# Shaping a minibinder against a CBS domain protein

The target is a CBS domain-containing protein from a Caldilineaceae bacterium: MLVKEYMTSPAATISSKIGIQAGLKMMKEGKFRRLPVVDDRGKLVGIVSERDLLHASPSQATSLSIWELNYLLSKVQIAEIMTKNVMVARPEASLESAASVMLDNKIGGLPVVDADNKVIGIITESDIFKAFLGRHKTRSDMDVFMVKQ

The starting design is a helical minibinder of 80 residues: SSNEEIWSELVELYKEVKKLGDPEGSLLVIVLMIKVQDGDGDDESNRIMLELLDILKEMFKDDPEIQRILNRLIRLVRSR

The predicted pose of the binder on its target:
């Protein structure tokens, strides 16, 4: 059982070059708590949460006008505040190895990247659960049908 | 706590399933362990865990030791 067989593809991602306010709007509208951050070539460069964007307000903003503050926030990019150390899965990795990484690091999902470090999907515990539930419910239905006959 | 008992039984279950070299079974046990780490014990989480445990009971229906562990796990989850 391989990651690529059960991952969600395409993955939702966010550009490293988007300003913090535009990024926050995108995450709120899409109801994303956390997204892989990609460069212009689709390569993984980080991860960001909605909380990260909310906390990125300038601490020294009290001396600025509202217009100056909005301008400065529009110029601060996600690349400047993102977490750069991101755990990933390979599409050819076993589901067991990906699940073990999630367990060991107390995380619910991994970006899936190809050999060029491009984000091609995401694999989560929910993806694994749903795949198994569907697969084994189909077997169970066949077993029950055969017993009745 | 009941979560600690469930975790201890899941570790034992993983060891027994791993001995059989069943990668699908091993993966399901890891998913159960992740669910316990989330730790909320609500009715929906318990229902999902019971469905996974039922799948494991069918997969390993010929293994008495695994069946005993699974029966203890089901009892512990239902009492949570």
């Amino acid at each position: 059982m391989l990651v690529k067989e059960y991952m969600t593809s395409p993955a939702a991602t966010i550009s490293s070059k988007i300003g913090i306010q535009a990024g926050l709007k995108m995450m709120k509208e899409g109801k994303f708590r956390r997204l892989p951050v990609v460069d212009d070539r689709g390569k993984l460069v980080g991860i960001v949460s909605e909380r990260d964007l909310l906390h990125a307000s300038p601490s020294q903003a009290t001396s600025l006008s509202i217009w100056e503050l909005n301008y400065l926030l529009s110029k601060v990019q996600i690349a400047e505040i993102m977490t750069k150390n991101v755990m990933v899965a390979r599409p050819e990795a076993s589901l067991e190895s990906a699940a073990s990484v999630m367990l060991d690091n107390k995380i619910g999902g991994l970006p899936v990247v190809d050999a060029d470090n491009k984000v091609i999907g995401i694999i989560t515990e929910s993806d694994i659960f749903k795949a198994f539930l569907g697969r084994h419910k189909t077997r169970s239905d066949m077993d029950v049908f055969m017993v009745k006959q | 706590s009941s979560n600690e008992e469930i975790w201890s039984e899941l570790v034992e279950l993983y060891k027994e399933v791993k001995k059989l070299g069943d990668p699908e079974g091993s993966l399901l046990v890891i998913v159960l362990m992740i669910k316990v780490q989330d730790g909320d014990g609500d009715d929906e989480s318990n229902r999902i865990m019971l469905e996974l445990l039922d799948i494991l009971k069918e997969m390993f229906k010929d293994d008495p030791e695994i069946q005993r562990i699974l029966n203890r796990l089901i009892r512990l989850v239902r009492s949570r």

The site on the target is mostly helical. One stretch supplies Leu95, Glu96, Ala99, Ser100, Met102 and Leu103; another supplies Glu125, Ile128, Phe129, Phe132, Leu133, Arg135 and His136. Val144, Phe145 and Lys148 also lie in helix, while Met1, Lys106 and Lys137 lie in loops.

Nothing here was measured: all structures and effects on binding are a model's predictions. Each variant changes the binder and is compared with the working design, the best one so far. At the outset, the model cannot place the binder reliably on the target.

## 1. I34Q/E51N

With I34Q in helix 2 and E51N in helix 3, predicted binding is weaker. Neutral amides replace a hydrophobic side chain and an acid, but neither version docks convincingly, so there are no contacts to explain the result.

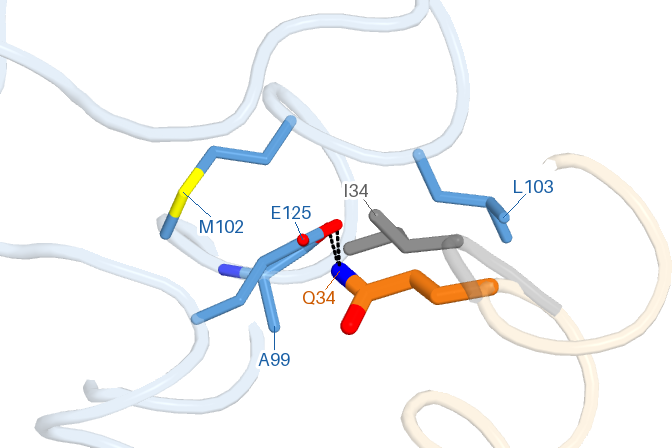
Close-up of I34Q with target Ala99, Met102, Leu103 and Glu125, showing the old side chain in gray, the new one in orange and target residues in blue. Here and below, any dashes link polar atoms that lie close in one sampled model; only those that persist from model to model count as bonds in the text.

## 2. E24L/I48M

The pair E24L/I48M is disfavored by the calculation. Helix 2 loses a charge and helix 3 gains a more flexible side chain. Placement remains uncertain, leaving the cause unknown, and the starting design stands.

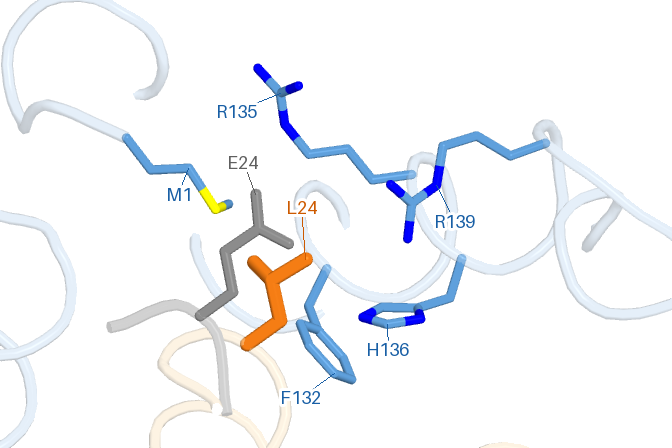
E24L with target Met1, Phe132, Arg135, His136 and Arg139.

## 3. L28A

L28A improves the modelled interface greatly. The binder now adopts a well-defined pose, with Ala28 of helix 2 against the target's Phe132. A plausible inference is that leucine is too bulky here, whereas a methyl group lets the helix settle close to the ring. This becomes the working design.

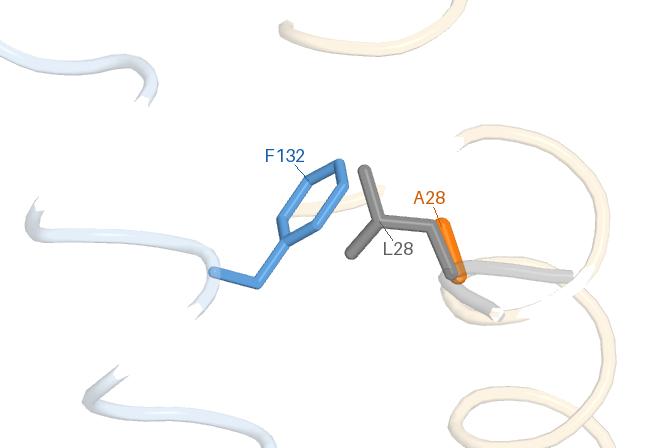
L28A with target Phe132.

## 4. I74V

Predicted affinity holds about level with I74V. The change removes a carbon from a helix 4 side chain that has no consistent contact with the target in either form. It is not kept.

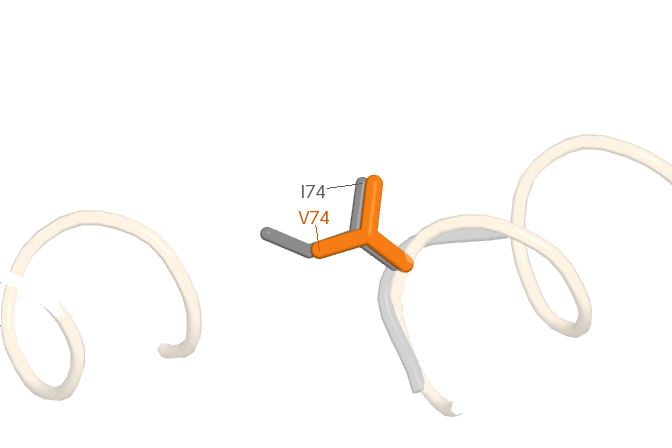
I74V, with no target residue near enough to draw.

## 5. S8N

The calculation is essentially indifferent to S8N. In helix 1, one small polar residue replaces another and neither engages the target, so Ser8 stays.

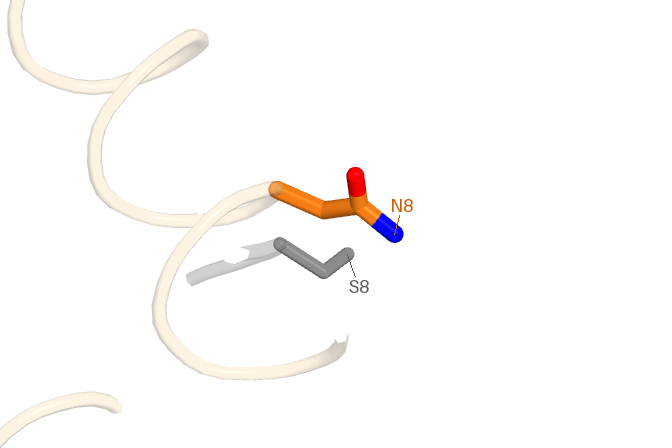
S8N, with no target residue within drawing range.

## 6. L32I

L32I leaves predicted binding much as it was. Neither isomer at this helix 2 position holds a contact with the target. Elsewhere, binder Glu24 leaves target Met1 and binder Lys35 loses its salt bridge to target Glu125, suggesting that these contacts are dispensable here. Leu32 is retained.

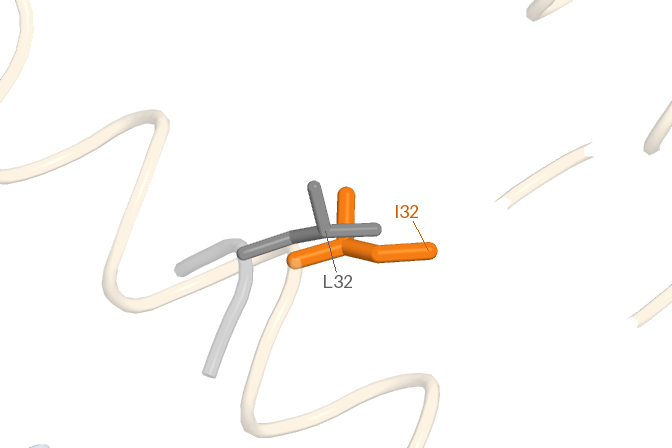
L32I, with no target residue close enough to show.

## 7. K18I/L52F

Under K18I/L52F, the modelled interface deteriorates. In helix 1, isoleucine cannot keep Lys18's salt bridge to target Glu96. In helix 3, Leu52 packs against target Phe129 and Phe132, whereas the larger phenylalanine meets Phe132 and Leu133.

The binder's Trp7, Tyr14 and Lys35 also lose their respective links to target Leu103, Glu96 and Glu125. Either change could be responsible, and both are dropped.

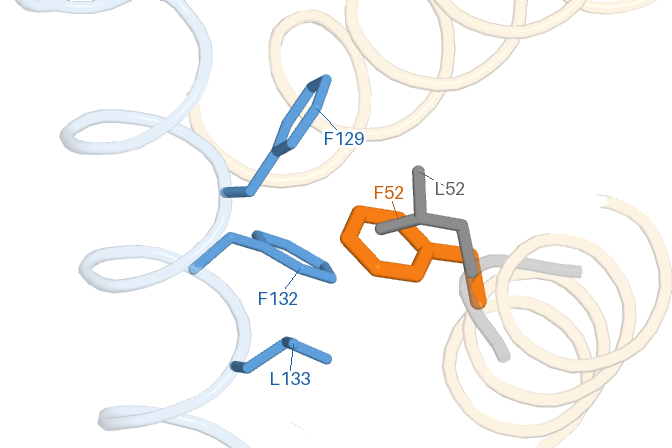
L52F with target Phe129, Phe132 and Leu133.

## 8. I34T

Predicted affinity falls with I34T. Like isoleucine, threonine at this helix 2 position touches target Leu103 and Glu125, though the neighboring Lys35 loses its salt bridge. The likely cost is that a smaller, partly polar side chain covers Leu103 less well. Ile34 stays.

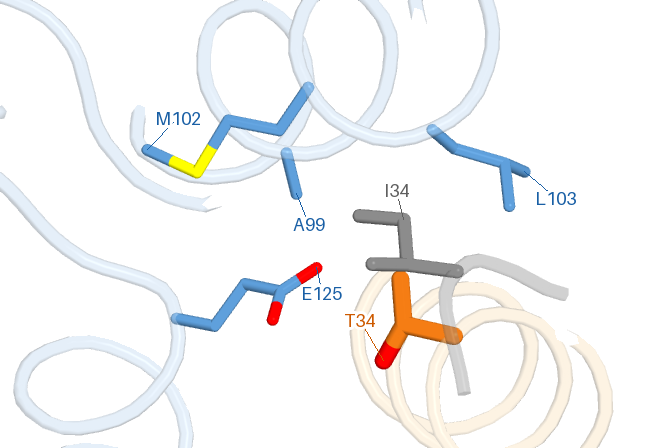
I34T with target Ala99, Met102, Leu103 and Glu125.

## 9. I55H

I55H makes predicted binding far weaker. Ile55, in helix 3, rests against target Phe132, His136 and Lys137; with histidine, the binder no longer docks reliably at all. A flat, polar ring probably cannot fill the space that suits a branched hydrocarbon. The change is discarded.

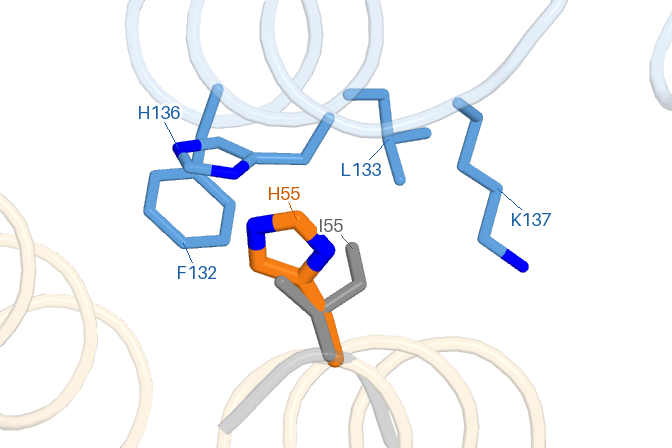
I55H, with the variant laid onto the earlier design's pose, beside target Phe132, Leu133, His136 and Lys137.

## 10. L52K/I55V

The calculation disfavors L52K/I55V. Both helix 3 residues give up target Phe132 and pack only on Phe129, with position 55 also leaving His136 and Lys137. The pose shifts: binder Glu24, Leu27 and Ala28 find new packing partners, but Tyr14 and Lys18 release target Glu96, and Glu24 loses its hydrogen bond to target His136.

Adding charge and removing bulk beside aromatic rings may each do harm, though their effects cannot be separated. Neither is kept.

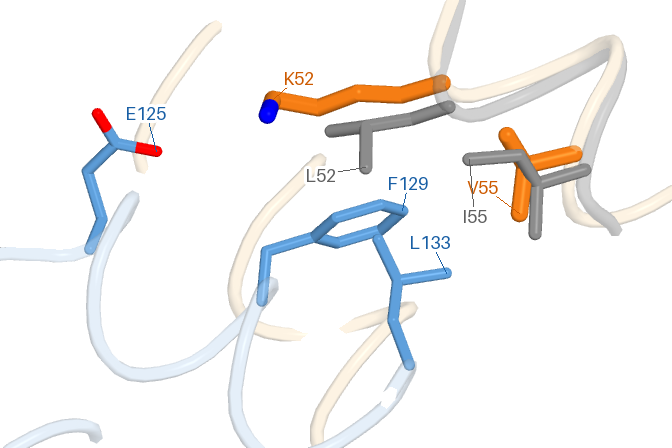
L52K/I55V, with the old binder laid onto the new pose, beside target Glu125, Phe129 and Leu133.

## 11. P23S/S26K

Predicted affinity rises with P23S/S26K, both in helix 2. Position 23 only grazes target Glu96 before and after. At position 26, serine is too short to do more, but lysine forms a salt bridge with that acid.

Binder Tyr14 and Lys18 let go of Glu96, so Lys26 effectively takes over. Binder Val31 also gains target Ile128, while Gln37 stops packing on target Lys106. The new bridge is an appealing explanation, although replacing proline may matter too. Both changes enter the working design.

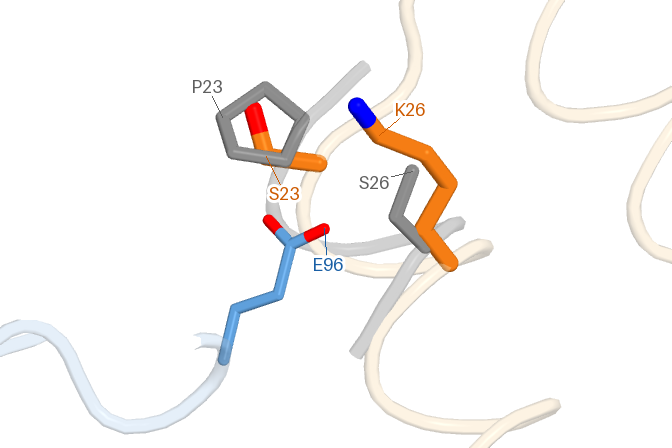
P23S/S26K with target Glu96.

## 12. K35D/I48F

Predicted binding is weaker for K35D/I48F. In helix 2, Lys35 packs and pairs with target Glu125, whereas aspartate brings a like charge close to it. In helix 3, position 48 contacts target Phe129 with either side chain. Repulsion is the likelier cause, but the added ring is not tested alone. Both changes are set aside.

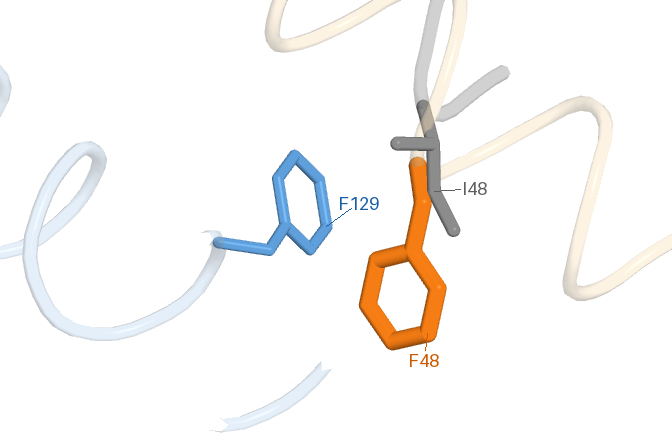
I48F with target Phe129.

## 13. Q37R

The modelled interface deteriorates with Q37R. Gln37, in helix 2, hydrogen-bonds to the backbone of target Leu103. Arginine keeps this bond, adds the Met102 backbone, packs on Lys106 and forms a salt bridge with Glu125.

Binder Ile30 gains target Ser100, but Lys35 loses Glu125 entirely and Val31 leaves target Ile128. Arginine may therefore be displacing useful interactions as it makes its own. Gln37 stays.

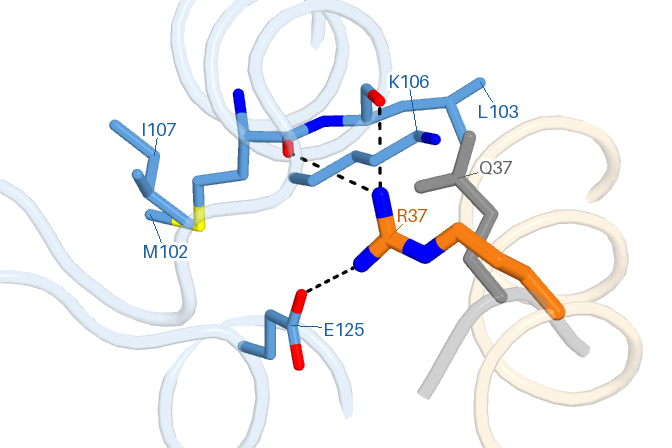
Q37R with target Met102, Leu103, Lys106, Ile107 and Glu125.

## 14. E51I

E51I is favored by the calculation. Glu51, in helix 3, only brushes target Phe129, Leu133, Lys137 and Phe145, while isoleucine packs against Phe129. These mostly nonpolar surroundings probably suit a hydrocarbon better than a carboxylate, which is costly to remove from water. The working design takes on Ile51.

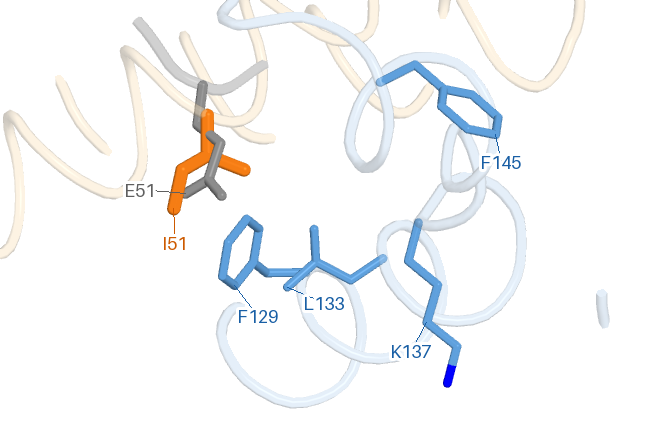
E51I with target Phe129, Leu133, Lys137 and Phe145.

## 15. V11T/V31L

With V11T/V31L, predicted binding is stronger. Position 11, in helix 1, makes no lasting contact with the target either way. In helix 2, Val31 reaches only target Ile128, while the longer leucine also reaches Phe129 and Phe132.

Binder Leu27, Ile30 and Lys35 gain packing on target Phe132, Ser100 and Phe129, respectively. Binder contacts with target Met1 disappear, as does the Lys35 salt bridge. Fuller hydrophobic packing is the probable benefit, though V31L is not isolated. Both changes are carried forward.

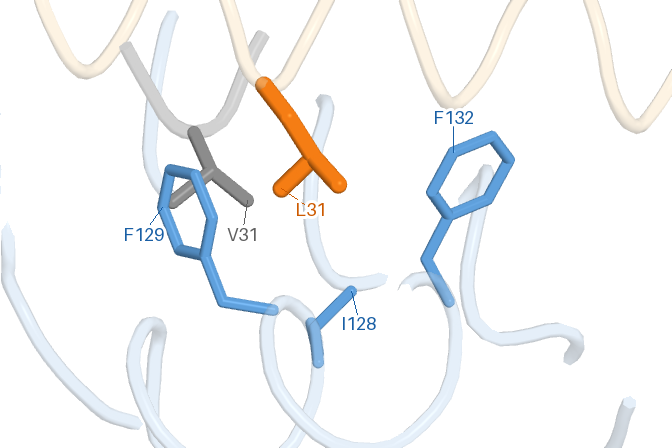
V31L with target Ile128, Phe129 and Phe132.

## 16. D22S/Q37R

Predicted affinity is about unchanged by D22S/Q37R. Loop position 22 stays clear of the target. Gln37 here already touches target Leu103 and Lys106, and arginine again adds the Met102 backbone and Glu125. Binder Ile34 gains target Phe129 as Leu52 loses it.

Arginine may cost less than in variant 13 because Lys35 has no salt bridge left to lose, although D22S could also contribute. The pair is not adopted.

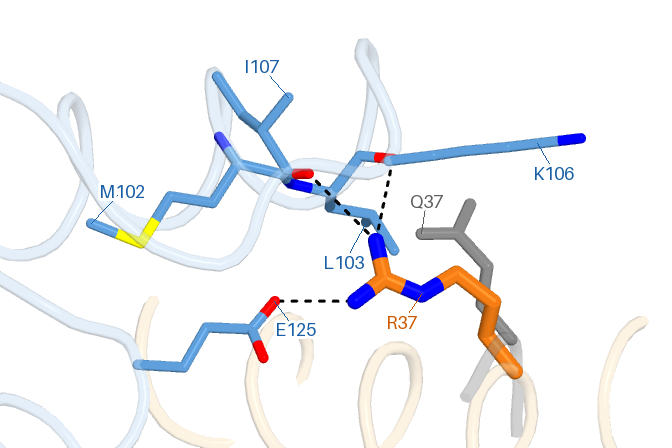
Q37R with target Met102, Leu103, Lys106, Ile107 and Glu125.

## What the target asks of a binder

The best design is variant 15, carrying V11T/P23S/S26K/L28A/V31L/E51I: SSNEEIWSELTELYKEVKKLGDSEGKLAVILLMIKVQDGDGDDESNRIMLILLDILKEMFKDDPEIQRILNRLIRLVRSR

Its predicted binding is far stronger than the starting design's, and its interface is modelled with confidence.

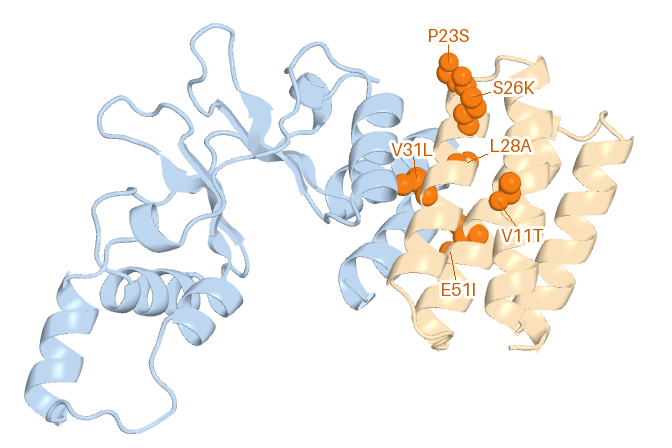
The whole final complex, with the target in pale blue, the binder in pale orange and side chains that differ from the start as orange spheres.

The predictions favor close hydrophobic packing from binder helices 2 and 3 around target Ile128, Phe129 and Phe132. Position 28 does best small, as alanine, while Leu27, Leu31, Ile48, Leu52 and Ile55 supply aliphatic bulk. Isoleucine is also preferred at 51, where it finally rests against target Lys137. Binder Ile30, Met33 and Ile34 cover target Leu103.

Around this core, the favored design pairs binder Lys26 with target Glu96, Glu24 with target Arg135 and His136, and Gln37 with the backbone of target Leu103.

The calculations argue against leucine at binder position 28, threonine at 34 and histidine at 55. Less certainly, because the evidence comes from paired changes, they discourage lysine or phenylalanine at 52 and an acid at 35, facing target Glu125, which already has binder Asp38 nearby. Arginine at 37 brings no predicted gain despite its extra bonds, so each new contact should be weighed against what its neighbors lose.